Side-chain swaps in an antibody Fv modelled against a CENP-V/GFA domain

A histidine flanked by two cysteines is the most distinctive residue of this site on a CENP-V/GFA domain-containing protein from Gammaproteobacteria. The site also takes in several strands and acidic loops. All structures and binding effects here are computed, and none is measured in a laboratory.

Target: MNERYQGSCHCGNVSFEIIADLNSVFICNCSFCIRRSATLVKTTKENFTLNSDENNLKSYGNNGVSRHYFCPDCGIHCFTKITKEGSESVVSNVGCLEGANVLELKPSLFDGANKL

Starting Fv: VH: QVQLVQSGAEVKKPGASVKVSCKASGYTSTSDHISWVRQAPGQGIEWMGWINLYYGRTNYAQKVQGRVTMTTDRSTSTAYMDLRSLRSDDTAVYYCARRDEFTPKSTESTGLFGVWGQGTTVTVSS VL: DVVMTQSPLSLPVTLGQPASISCRSSQSLEREFGPPLLNWFQQRPGQSPRRLIYKVSNRASGVPDRFSGSGSGTDFTLKISRVEAEDVGFYYCMQLHQTPYTFGGGTKVEIK

Predicted complex (target, then binder):
């Protein structure tokens, strides 16, 4: 069931809100994701809102595929913009969400190592 | 219920300092900030900066950089704004503000500046 | 710095009639990751500001539905569909697009 969550990096300089179903969380084993060990949730772009200064982000990736966004001060990955077949979605770091109880979730595995 | 309670009115002479407190009740989060703004008599509102309530990291408006120090006392959930080298044009009502409380099941907004303190009048006169 | 310009500066209104306040920013507030961070506040005489609208068009908790916000780019509007006596006071827009956060100069709403 979709619910509203407030998210932030550790230092608070990056903050956002999402509407997401935490029964759909996943982990990814691609080379990037395995290095950060994050539980992730995917939403439409309309269900993601950045509540802080958009210019105060550090990013890494490929604008035509995926672009990861980080707090420049504390380094926490907060969200990733995904572009696929002309459609945009956002993948958020569930560890950034207040009240999500990330350790109680049962993420599925997305085999990004072989499917990306 | 989230509330911000500020210290009382101050009368100061030019060149002095003033320290305004802002005590947060209700919830706090490691990512929450307290913003400080001021409003001179008959004038608009000017943002002065913010401080992270838990870790004490700050962002100051350039106009007040060098004269302002914001601090926190985590044990009392209190933020402080210290303005030094006061001038007559620092006469204003000083407000603290923060976001609303957020819960996972709430449809209620967490937008910035949702909760305001009652204001602290600082008068700087010879 | 983003400059926020409000008009009118003074707005006399008849009770029960609509009111409209304009806010213009010196640069676009459009964003990739959500609506513009543009808020509206009400300040009654002798009181702290009270948030009415956040993110252009979202009413804050406890705000009557006669208040609405709209706009995009550089042009934003606060509307009161039927002005009541309790609506007297100052109204401010505020951008949180980038620091320093800045307010419009204010609009005084008064009856008559």
């Amino acid at each position: 069931m979709n619910e509203r969550y407030q998210g932030s990096c550790h230092c608070g300089n990056v903050s956002f809100e999402i509407i997401a179903d935490l029964n759909s969380v996943f982990i990814c084993n691609c080379s990037f994701c395995i290095r950060r060990s994050a539980t992730l949730v995917k939403t439409t772009k309309e269900n993601f809102t950045l509540n802080s200064d958009e210019n105060n982000l550090k990013s890494y990736g490929n604008n035509g595929v995926s672009r990861h966004y980080f707090c420049p001060d504390c380094g926490i990955h907060c969200f990733t913009k995904i572009t696929k077949e002309g459609s945009e979605s956002v993948v958020s770091n569930v560890g950034c969400l207040e009240g999500a109880n990330v350790l109680e979730l049962k993420p599925s595995l997305f085999d990004g190592a072989n499917k990306l | 219920q989230v509330q911000l309670v500020q210290s009382g009115a101050e009368v100061k002479k030019p060149g002095a300092s003033v320290k305004v407190s802002c005590k947060a009740s209700g919830y706090t989060s490691t990512s929450d900030h307290i913003s400080w703004v001021r409003q001179a008599p008959g004038q608009g509102i000017e943002w002065m900066g913010w401080i992270n309530l838990y870790y004490g990291r700050t962002n100051y408006a350039q106009k007040v950089q060098g004269r302002v120090t914001m601090t926190t006392d985590r044990s009392t959930s209190t933020a402080y704004m210290d303005l030094r080298s006061l001038r007559s044009d620092d006469t204003a009502v000083y407000y603290c503000a923060r976001r609303d409380e957020f819960t996972p099941k709430s449809t209620e907004s967490t937008g910035l500046f949702g909760v305001w303190g009652q204001g602290t009048t600082v008068t700087v006169s010879s | 710095d983003v400059v926020m310009t409000q008009s009118p500066l003074s707005l006399p209104v008849t009770l029960g009639q609509p009111a409209s306040i304009s806010c213009r920013s010196s640069q676009s507030l459009e964003r990739e990751f959500g609506p513009p961070l543009l808020n509206w506040f009400q300040q009654r005489p002798g009181q702290s500001p009270r948030r009415l609208i956040y993110k252009v068009s979202n009413r804050a908790s406890g705000v009557p539905d006669r208040f609405s916000g709209s706009g995009s780019g550089t042009d934003f509007t606060l509307k009161i569909s039927r002005v009541e006596a309790e609506d007297v006071g100052f109204y401010y827009c505020m951008q949180l697009h980038q620091t320093p956060y800045t307010f419009g100069g204010g609009t005084k709403v008064e009856i008559k």

Numbering is sequential along each chain. Residues marked HC (heavy chain) or LC (light chain) belong to the binder, and unmarked residues to the target. Each variant is built on, and compared with, the parent sequence, meaning the best design so far.

(1) The HC K105G/LC H97Y variant has predicted binding on par with that of the parent sequence. HC Lys105 only grazes Glu3, so glycine gives up little. LC His97 brushes Asp53, Glu54 and Asn55, whereas tyrosine packs against Asn55 and hydrogen-bonds to it through its backbone. The added contact brings no net gain, and neither swap is kept.

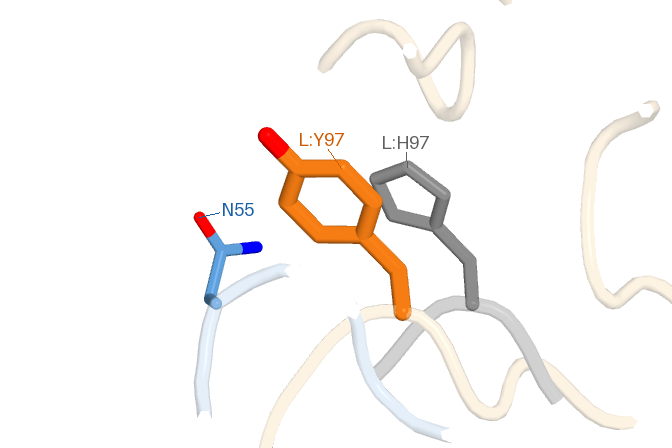
LC H97Y beside Asn55, with the old side chain gray, the new one orange and target residues blue. In every panel, a dashed line is a polar contact in that particular model; the text follows the consensus of the predictions, so the two can differ.

(2) HC S29I/LC F33L weakens predicted binding. HC position 29 has no lasting contact either way. LC Phe33, in CDR-L1, nestles among Phe48, Leu50, Glu54, Tyr69, Phe79 and Lys81. Leucine keeps the backbone hydrogen bonds to Leu50 and Glu54 but packs only against Leu50 and Phe79. Poorer filling of this largely hydrophobic pocket is the likely cause, although the swap is not tested alone.

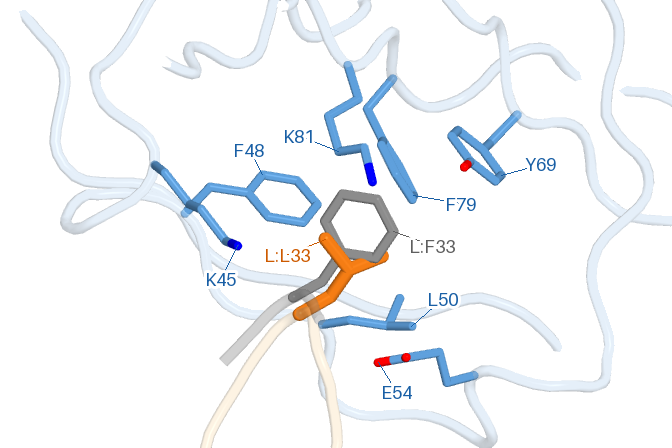
LC F33L among Lys45, Phe48, Leu50, Glu54, Tyr69, Phe79 and Lys81.

(3) Against the parent sequence, LC G34I loses heavily on predicted affinity. LC Gly34 makes only glancing contact with Thr49, and the variant yields no reliable bound structure. A branched side chain may crowd the target or prevent a backbone turn that seats the neighboring LC Phe33.

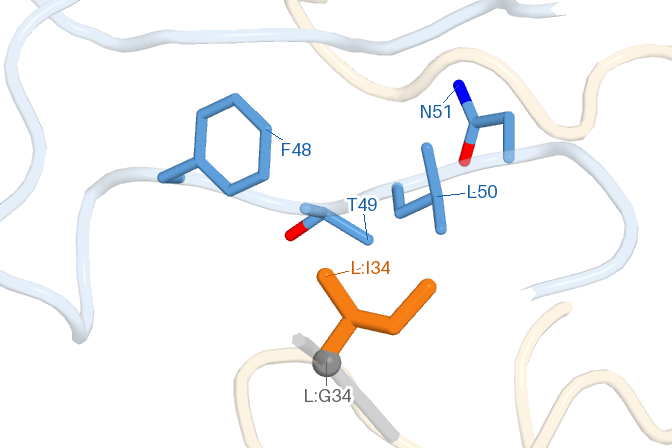
LC G34I, overlaid on the parent pose, near Phe48, Thr49, Leu50 and Asn51.

(4) For HC R99Q/K105Y with LC R31N/T99K, predicted binding is far weaker. In the parent, HC Arg99 forms a salt bridge with Glu98, while LC Arg31 hydrogen-bonds to the backbone of Leu50 and Ser52 and packs against Leu50 and Glu54. HC Lys105 and LC Thr99 are peripheral. The variant cannot be placed with confidence, so the arginine losses are plausible but unproven causes.

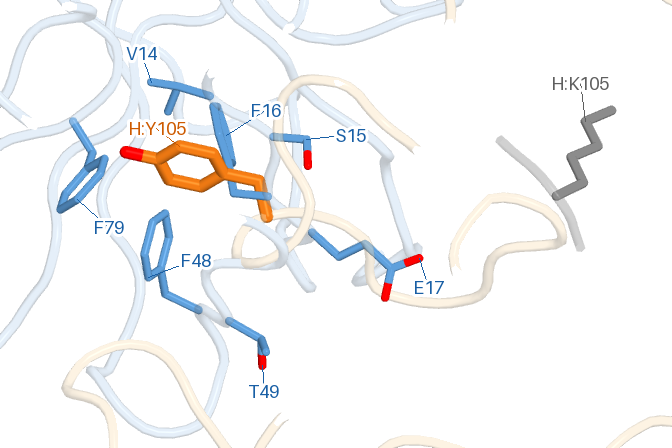
HC K105Y, overlaid on the parent pose, with Val14, Ser15, Phe16, Glu17, Phe48, Thr49 and Phe79.

(5) HC R99T/T107D with LC R31F/P35A sharply weakens modelled binding. The same arginines go, and a phenylalanine side chain cannot donate hydrogen bonds as LC Arg31 does. HC Thr107 and LC Pro35 only skim Arg4 and Thr49, respectively. No dependable complex emerges to separate the effects.

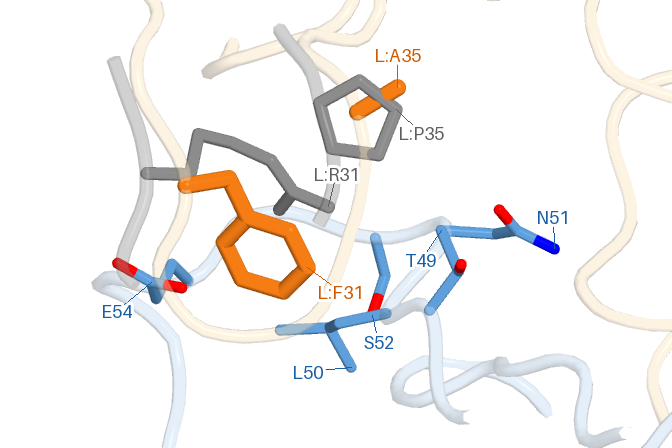
LC R31F/P35A, overlaid on the parent pose, near Thr49, Leu50, Asn51, Ser52 and Glu54.

(6) The HC S29T/N52S/Y55N variant with LC R31N loses by a wide margin on predicted affinity. In the parent's CDR-H2, HC Asn52 hydrogen-bonds to the Cys11 backbone, and HC Tyr55 packs against and hydrogen-bonds to His10, the cysteine-flanked histidine. HC Ser29 has no stable contact. The variant's pose is uncertain, and LC Arg31 is the only residue replaced in all of variants 4 to 6.

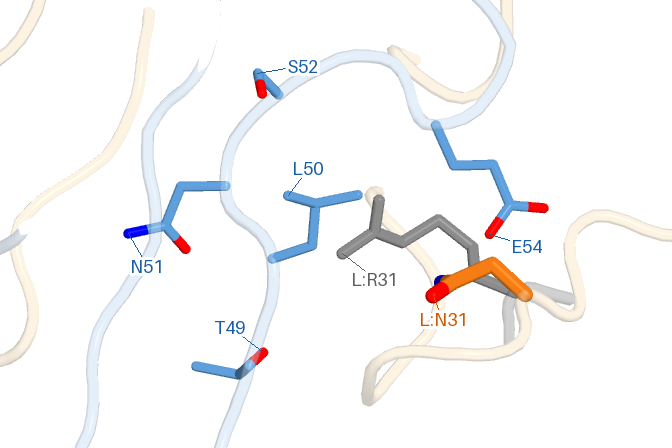
LC R31N beside Thr49, Leu50, Asn51, Ser52 and Glu54.

(7) With LC R31Q alone, predicted binding is weaker than that of the parent sequence. Glutamine still packs against Glu54 but loses the hydrogen bonds to the Leu50 and Ser52 backbone. This isolates the arginine's contribution, which probably rests on a long, charged side chain able to bridge backbone carbonyls beside an acidic loop.

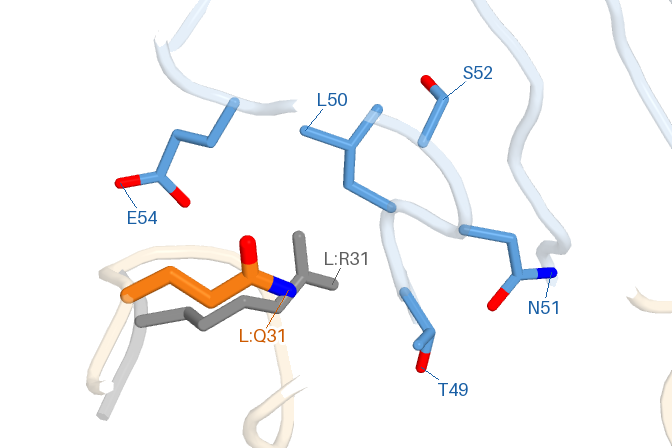
LC R31Q near Thr49, Leu50, Asn51, Ser52 and Glu54.

(8) HC T30S/P104I with LC L37N/K55R leaves predicted binding about as it is. LC Arg55 retains the lysine's salt bridge with Glu17 and hydrogen bond to Asn51, adding packing against Thr49. LC Asn37 trades the leucine's packing on Ser52 for a hydrogen bond to the Asn51 backbone. HC Ile104 settles against Gly99, and HC Ser30 grazes His10 and Cys11. LC Arg31 meanwhile loses its bond to Ser52, so gains and losses may cancel. The parent is unchanged.

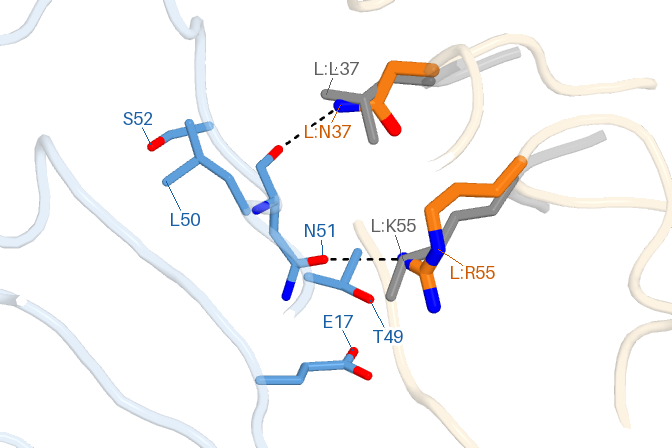
LC K55R/L37N with Glu17, Thr49, Leu50, Asn51 and Ser52.

(9) Against the parent sequence, HC S31Y/Y55L with LC F33L/L37I loses heavily on computed affinity. HC Tyr31 now packs against His10, while HC Leu55 gives up the tyrosine's His10 contacts and rests on Cys11. LC Ile37 shifts from Ser52 to Asn51. LC Leu33 touches Lys45, Phe48 and Phe79 but no longer packs against Leu50, Glu54, Tyr69 or Lys81. The pocket again looks underfilled, though the other swaps may add to the loss.

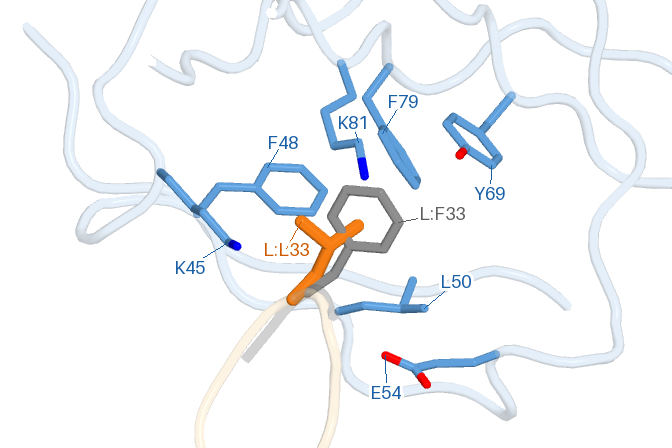
LC F33L with Lys45, Phe48, Leu50, Glu54, Tyr69, Phe79 and Lys81.

(10) The LC K55A variant has predicted binding comparable to the parent's. Alanine abandons both the Glu17 salt bridge and the Asn51 hydrogen bond. Since arginine here also comes with no gain, these interactions appear to contribute little, perhaps because water competes for them. The lysine stays.

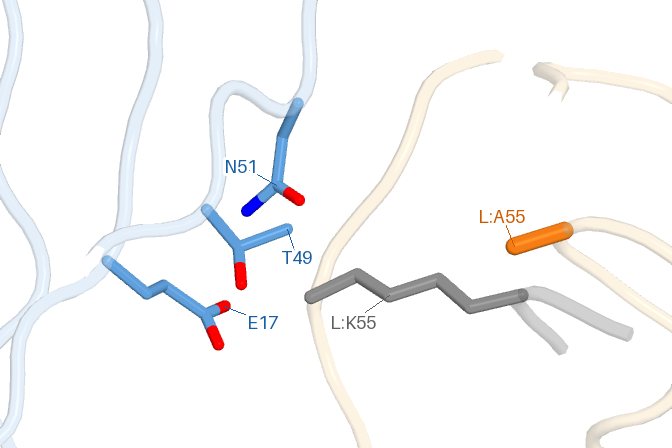
LC K55A near Glu17, Thr49 and Asn51.

(11) HC P104R strengthens predicted binding. The CDR-H3 proline only brushes Arg4 and Gly99, whereas arginine forms a salt bridge with Glu3 and packs against Tyr5. Reach and positive charge probably both help, as the isoleucine of variant 8 makes neither contact. This variant becomes the parent sequence.

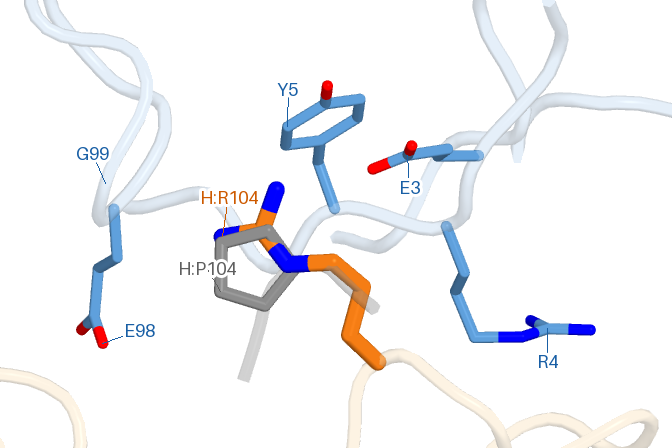
HC P104R with Glu3, Arg4, Tyr5, Glu98 and Gly99.

(12) Against the new parent, HC R57T/LC R31K loses heavily on predicted affinity. HC Arg57 packs against Cys11, a contact that threonine drops. LC Lys31 keeps the hydrogen bond to the Leu50 backbone and packs against Glu54, but misses Ser52. Charge alone may not substitute for arginine's forked guanidinium group, although the two swaps cannot be separated.

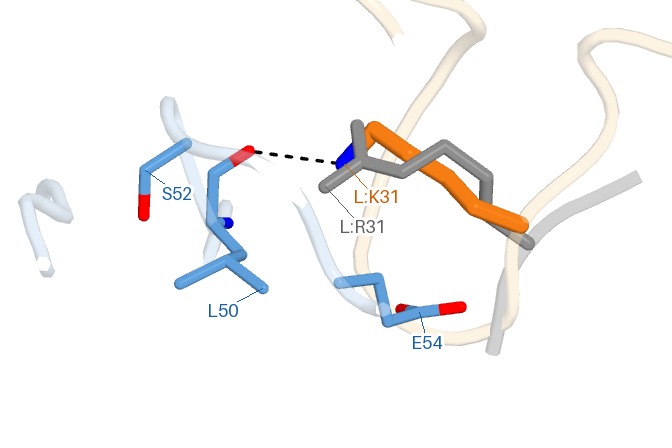
LC R31K beside Leu50, Ser52 and Glu54.

(13) For HC T28I/T30R/H33R/T107K, predicted binding is stronger than that of the parent sequence. HC Lys107 gains a backbone hydrogen bond to Arg4. HC Arg30 ranges lightly over Ser8, His10, Cys11, Gly12 and Glu98, while HC Ile28 stays clear of the target. HC Arg33 gives up the histidine's packing on Gly12 and hydrogen bond to Asn13, and HC Asn52 and HC Tyr55 also lose hydrogen bonds. The contacts do not explain the gain, though added positive charge may suit this acidic surface. All four swaps are carried forward.

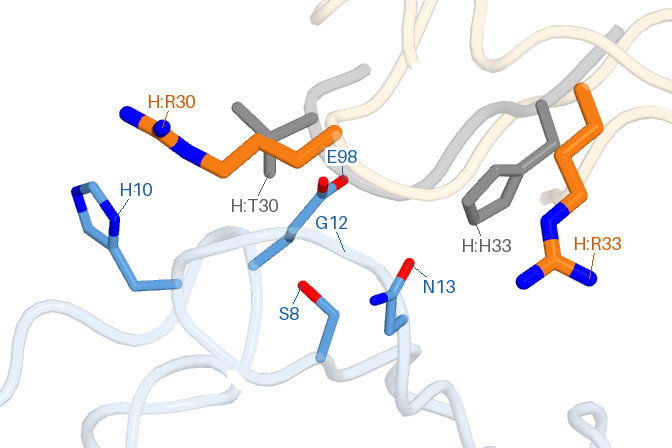
HC T30R/H33R near Ser8, His10, Gly12, Asn13 and Glu98.

(14) LC H97Q leaves modelled binding essentially unchanged. Histidine skims Asp53 and Asn55, and glutamine skims Asp53 and Glu54. Together with variant 1, this suggests a tolerant edge position in CDR-L3. The swap is not kept.

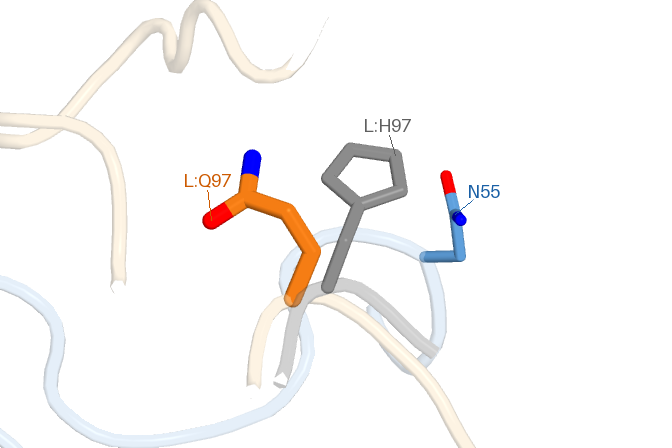
LC H97Q next to Asn55.

(15) The HC S29T/S31E/T110I variant with LC R31S falls far behind the parent on predicted affinity. HC Glu31 packs against Gln6, Ser8 and Ser15 and hydrogen-bonds to Ser15 and the Gly7 and Ser8 backbone, where serine rests on Gly12. HC Thr29 remains marginal. However, HC Ile110 lacks the threonine hydroxyl that bonds to Glu17. LC Ser31 bonds to Glu54 instead of Leu50 and Ser52, and the adjacent LC Glu32 loses its backbone bonds to Lys45 and Glu54. The loosened CDR-L1 plausibly outweighs the new contacts.

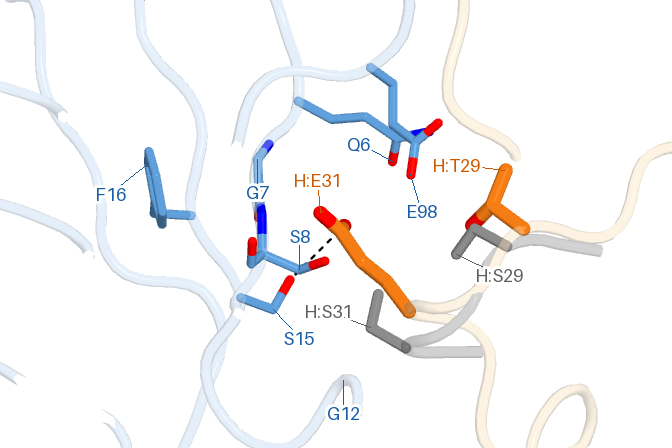
HC S31E/S29T with Gln6, Gly7, Ser8, Gly12, Ser15, Phe16 and Glu98.

(16) With HC Y55S/F113M, predicted binding is stronger than the parent's. HC Tyr55 hydrogen-bonds to the His10 backbone and packs against Cys11, which serine merely grazes. HC Arg30 now packs against His10 and takes over the backbone bond, and HC Ser31 bonds to Ser15. Removing the ring may make room for this arginine, which variants 6 and 9 lack. HC position 113 has no lasting target contact, but an indirect effect remains possible. Both swaps enter the parent sequence.

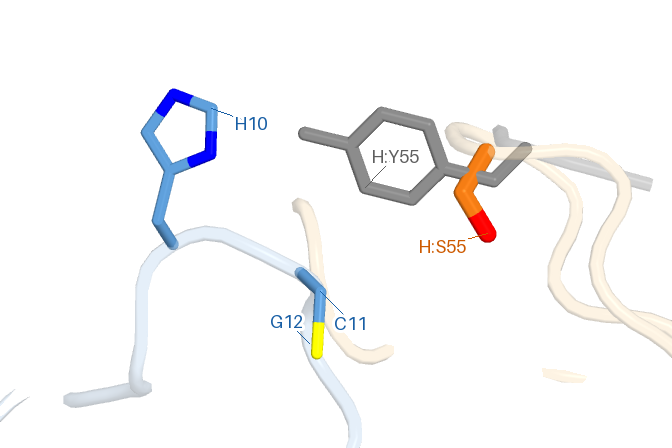
HC Y55S beside His10, Cys11 and Gly12.

(17) HC R33K/L112E leaves predicted binding about level. HC Arg33, by now hydrogen-bonded to the Asn13 backbone, gives way to a lysine that only brushes Gly12. HC Glu112 loses the leucine's slight contact with Asn51. Bonds from HC Ser31 to Ser15 and from LC Gln98 to Asn55 also lapse, apparently at little cost. Neither swap is kept.

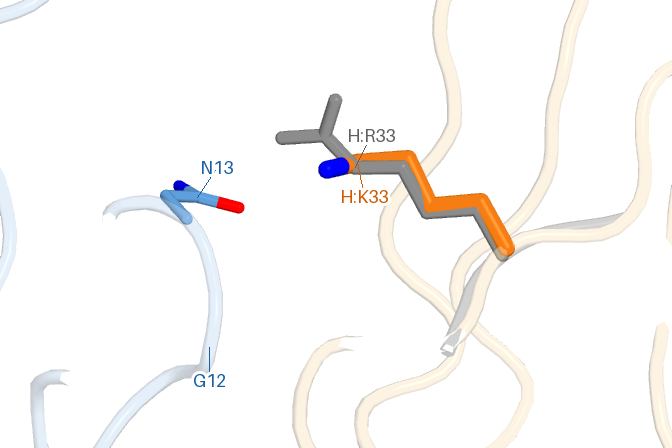
HC R33K near Gly12 and Asn13.

The best design is variant 16, which carries HC T28I/T30R/H33R/Y55S/P104R/T107K/F113M and the original light chain. Its interface is modelled with confidence, and its predicted binding is far stronger than that of the starting Fv.

Final Fv: VH: QVQLVQSGAEVKKPGASVKVSCKASGYISRSDRISWVRQAPGQGIEWMGWINLYSGRTNYAQKVQGRVTMTTDRSTSTAYMDLRSLRSDDTAVYYCARRDEFTRKSKESTGLMGVWGQGTTVTVSS VL: DVVMTQSPLSLPVTLGQPASISCRSSQSLEREFGPPLLNWFQQRPGQSPRRLIYKVSNRASGVPDRFSGSGSGTDFTLKISRVEAEDVGFYYCMQLHQTPYTFGGGTKVEIK

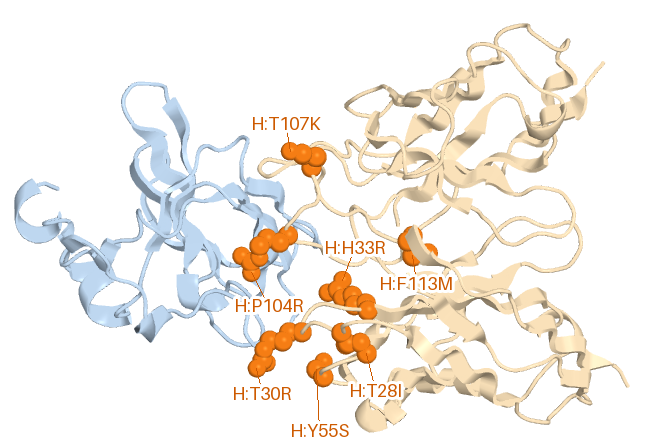
The final complex, with the target pale blue, the binder pale orange and side chains that differ from the start as orange spheres.

The predictions favor an intact CDR-L1: arginine at LC 31 for the Leu50 and Ser52 backbone, an aromatic ring at LC 33 for the pocket lined by Phe48, Leu50, Tyr69 and Phe79, and glycine at LC 34. Between the arginine and the ring, LC Glu32 pairs with Lys45 and Lys81, though it is never varied. On the heavy chain, they favor arginine at HC 104 for Glu3 and Tyr5 and, less certainly, arginine at HC 30 for His10, combined with a small residue at HC 55. HC Phe102 packs along Arg4 to Gln6, also untested, while HC Arg57, HC Arg99 and HC Thr110 are replaced only in combinations with weaker predicted binding. LC 55 and LC 97 appear tolerant. The swaps to avoid, by these predictions, are those that replace LC Arg31, shrink LC Phe33 or add bulk at LC Gly34.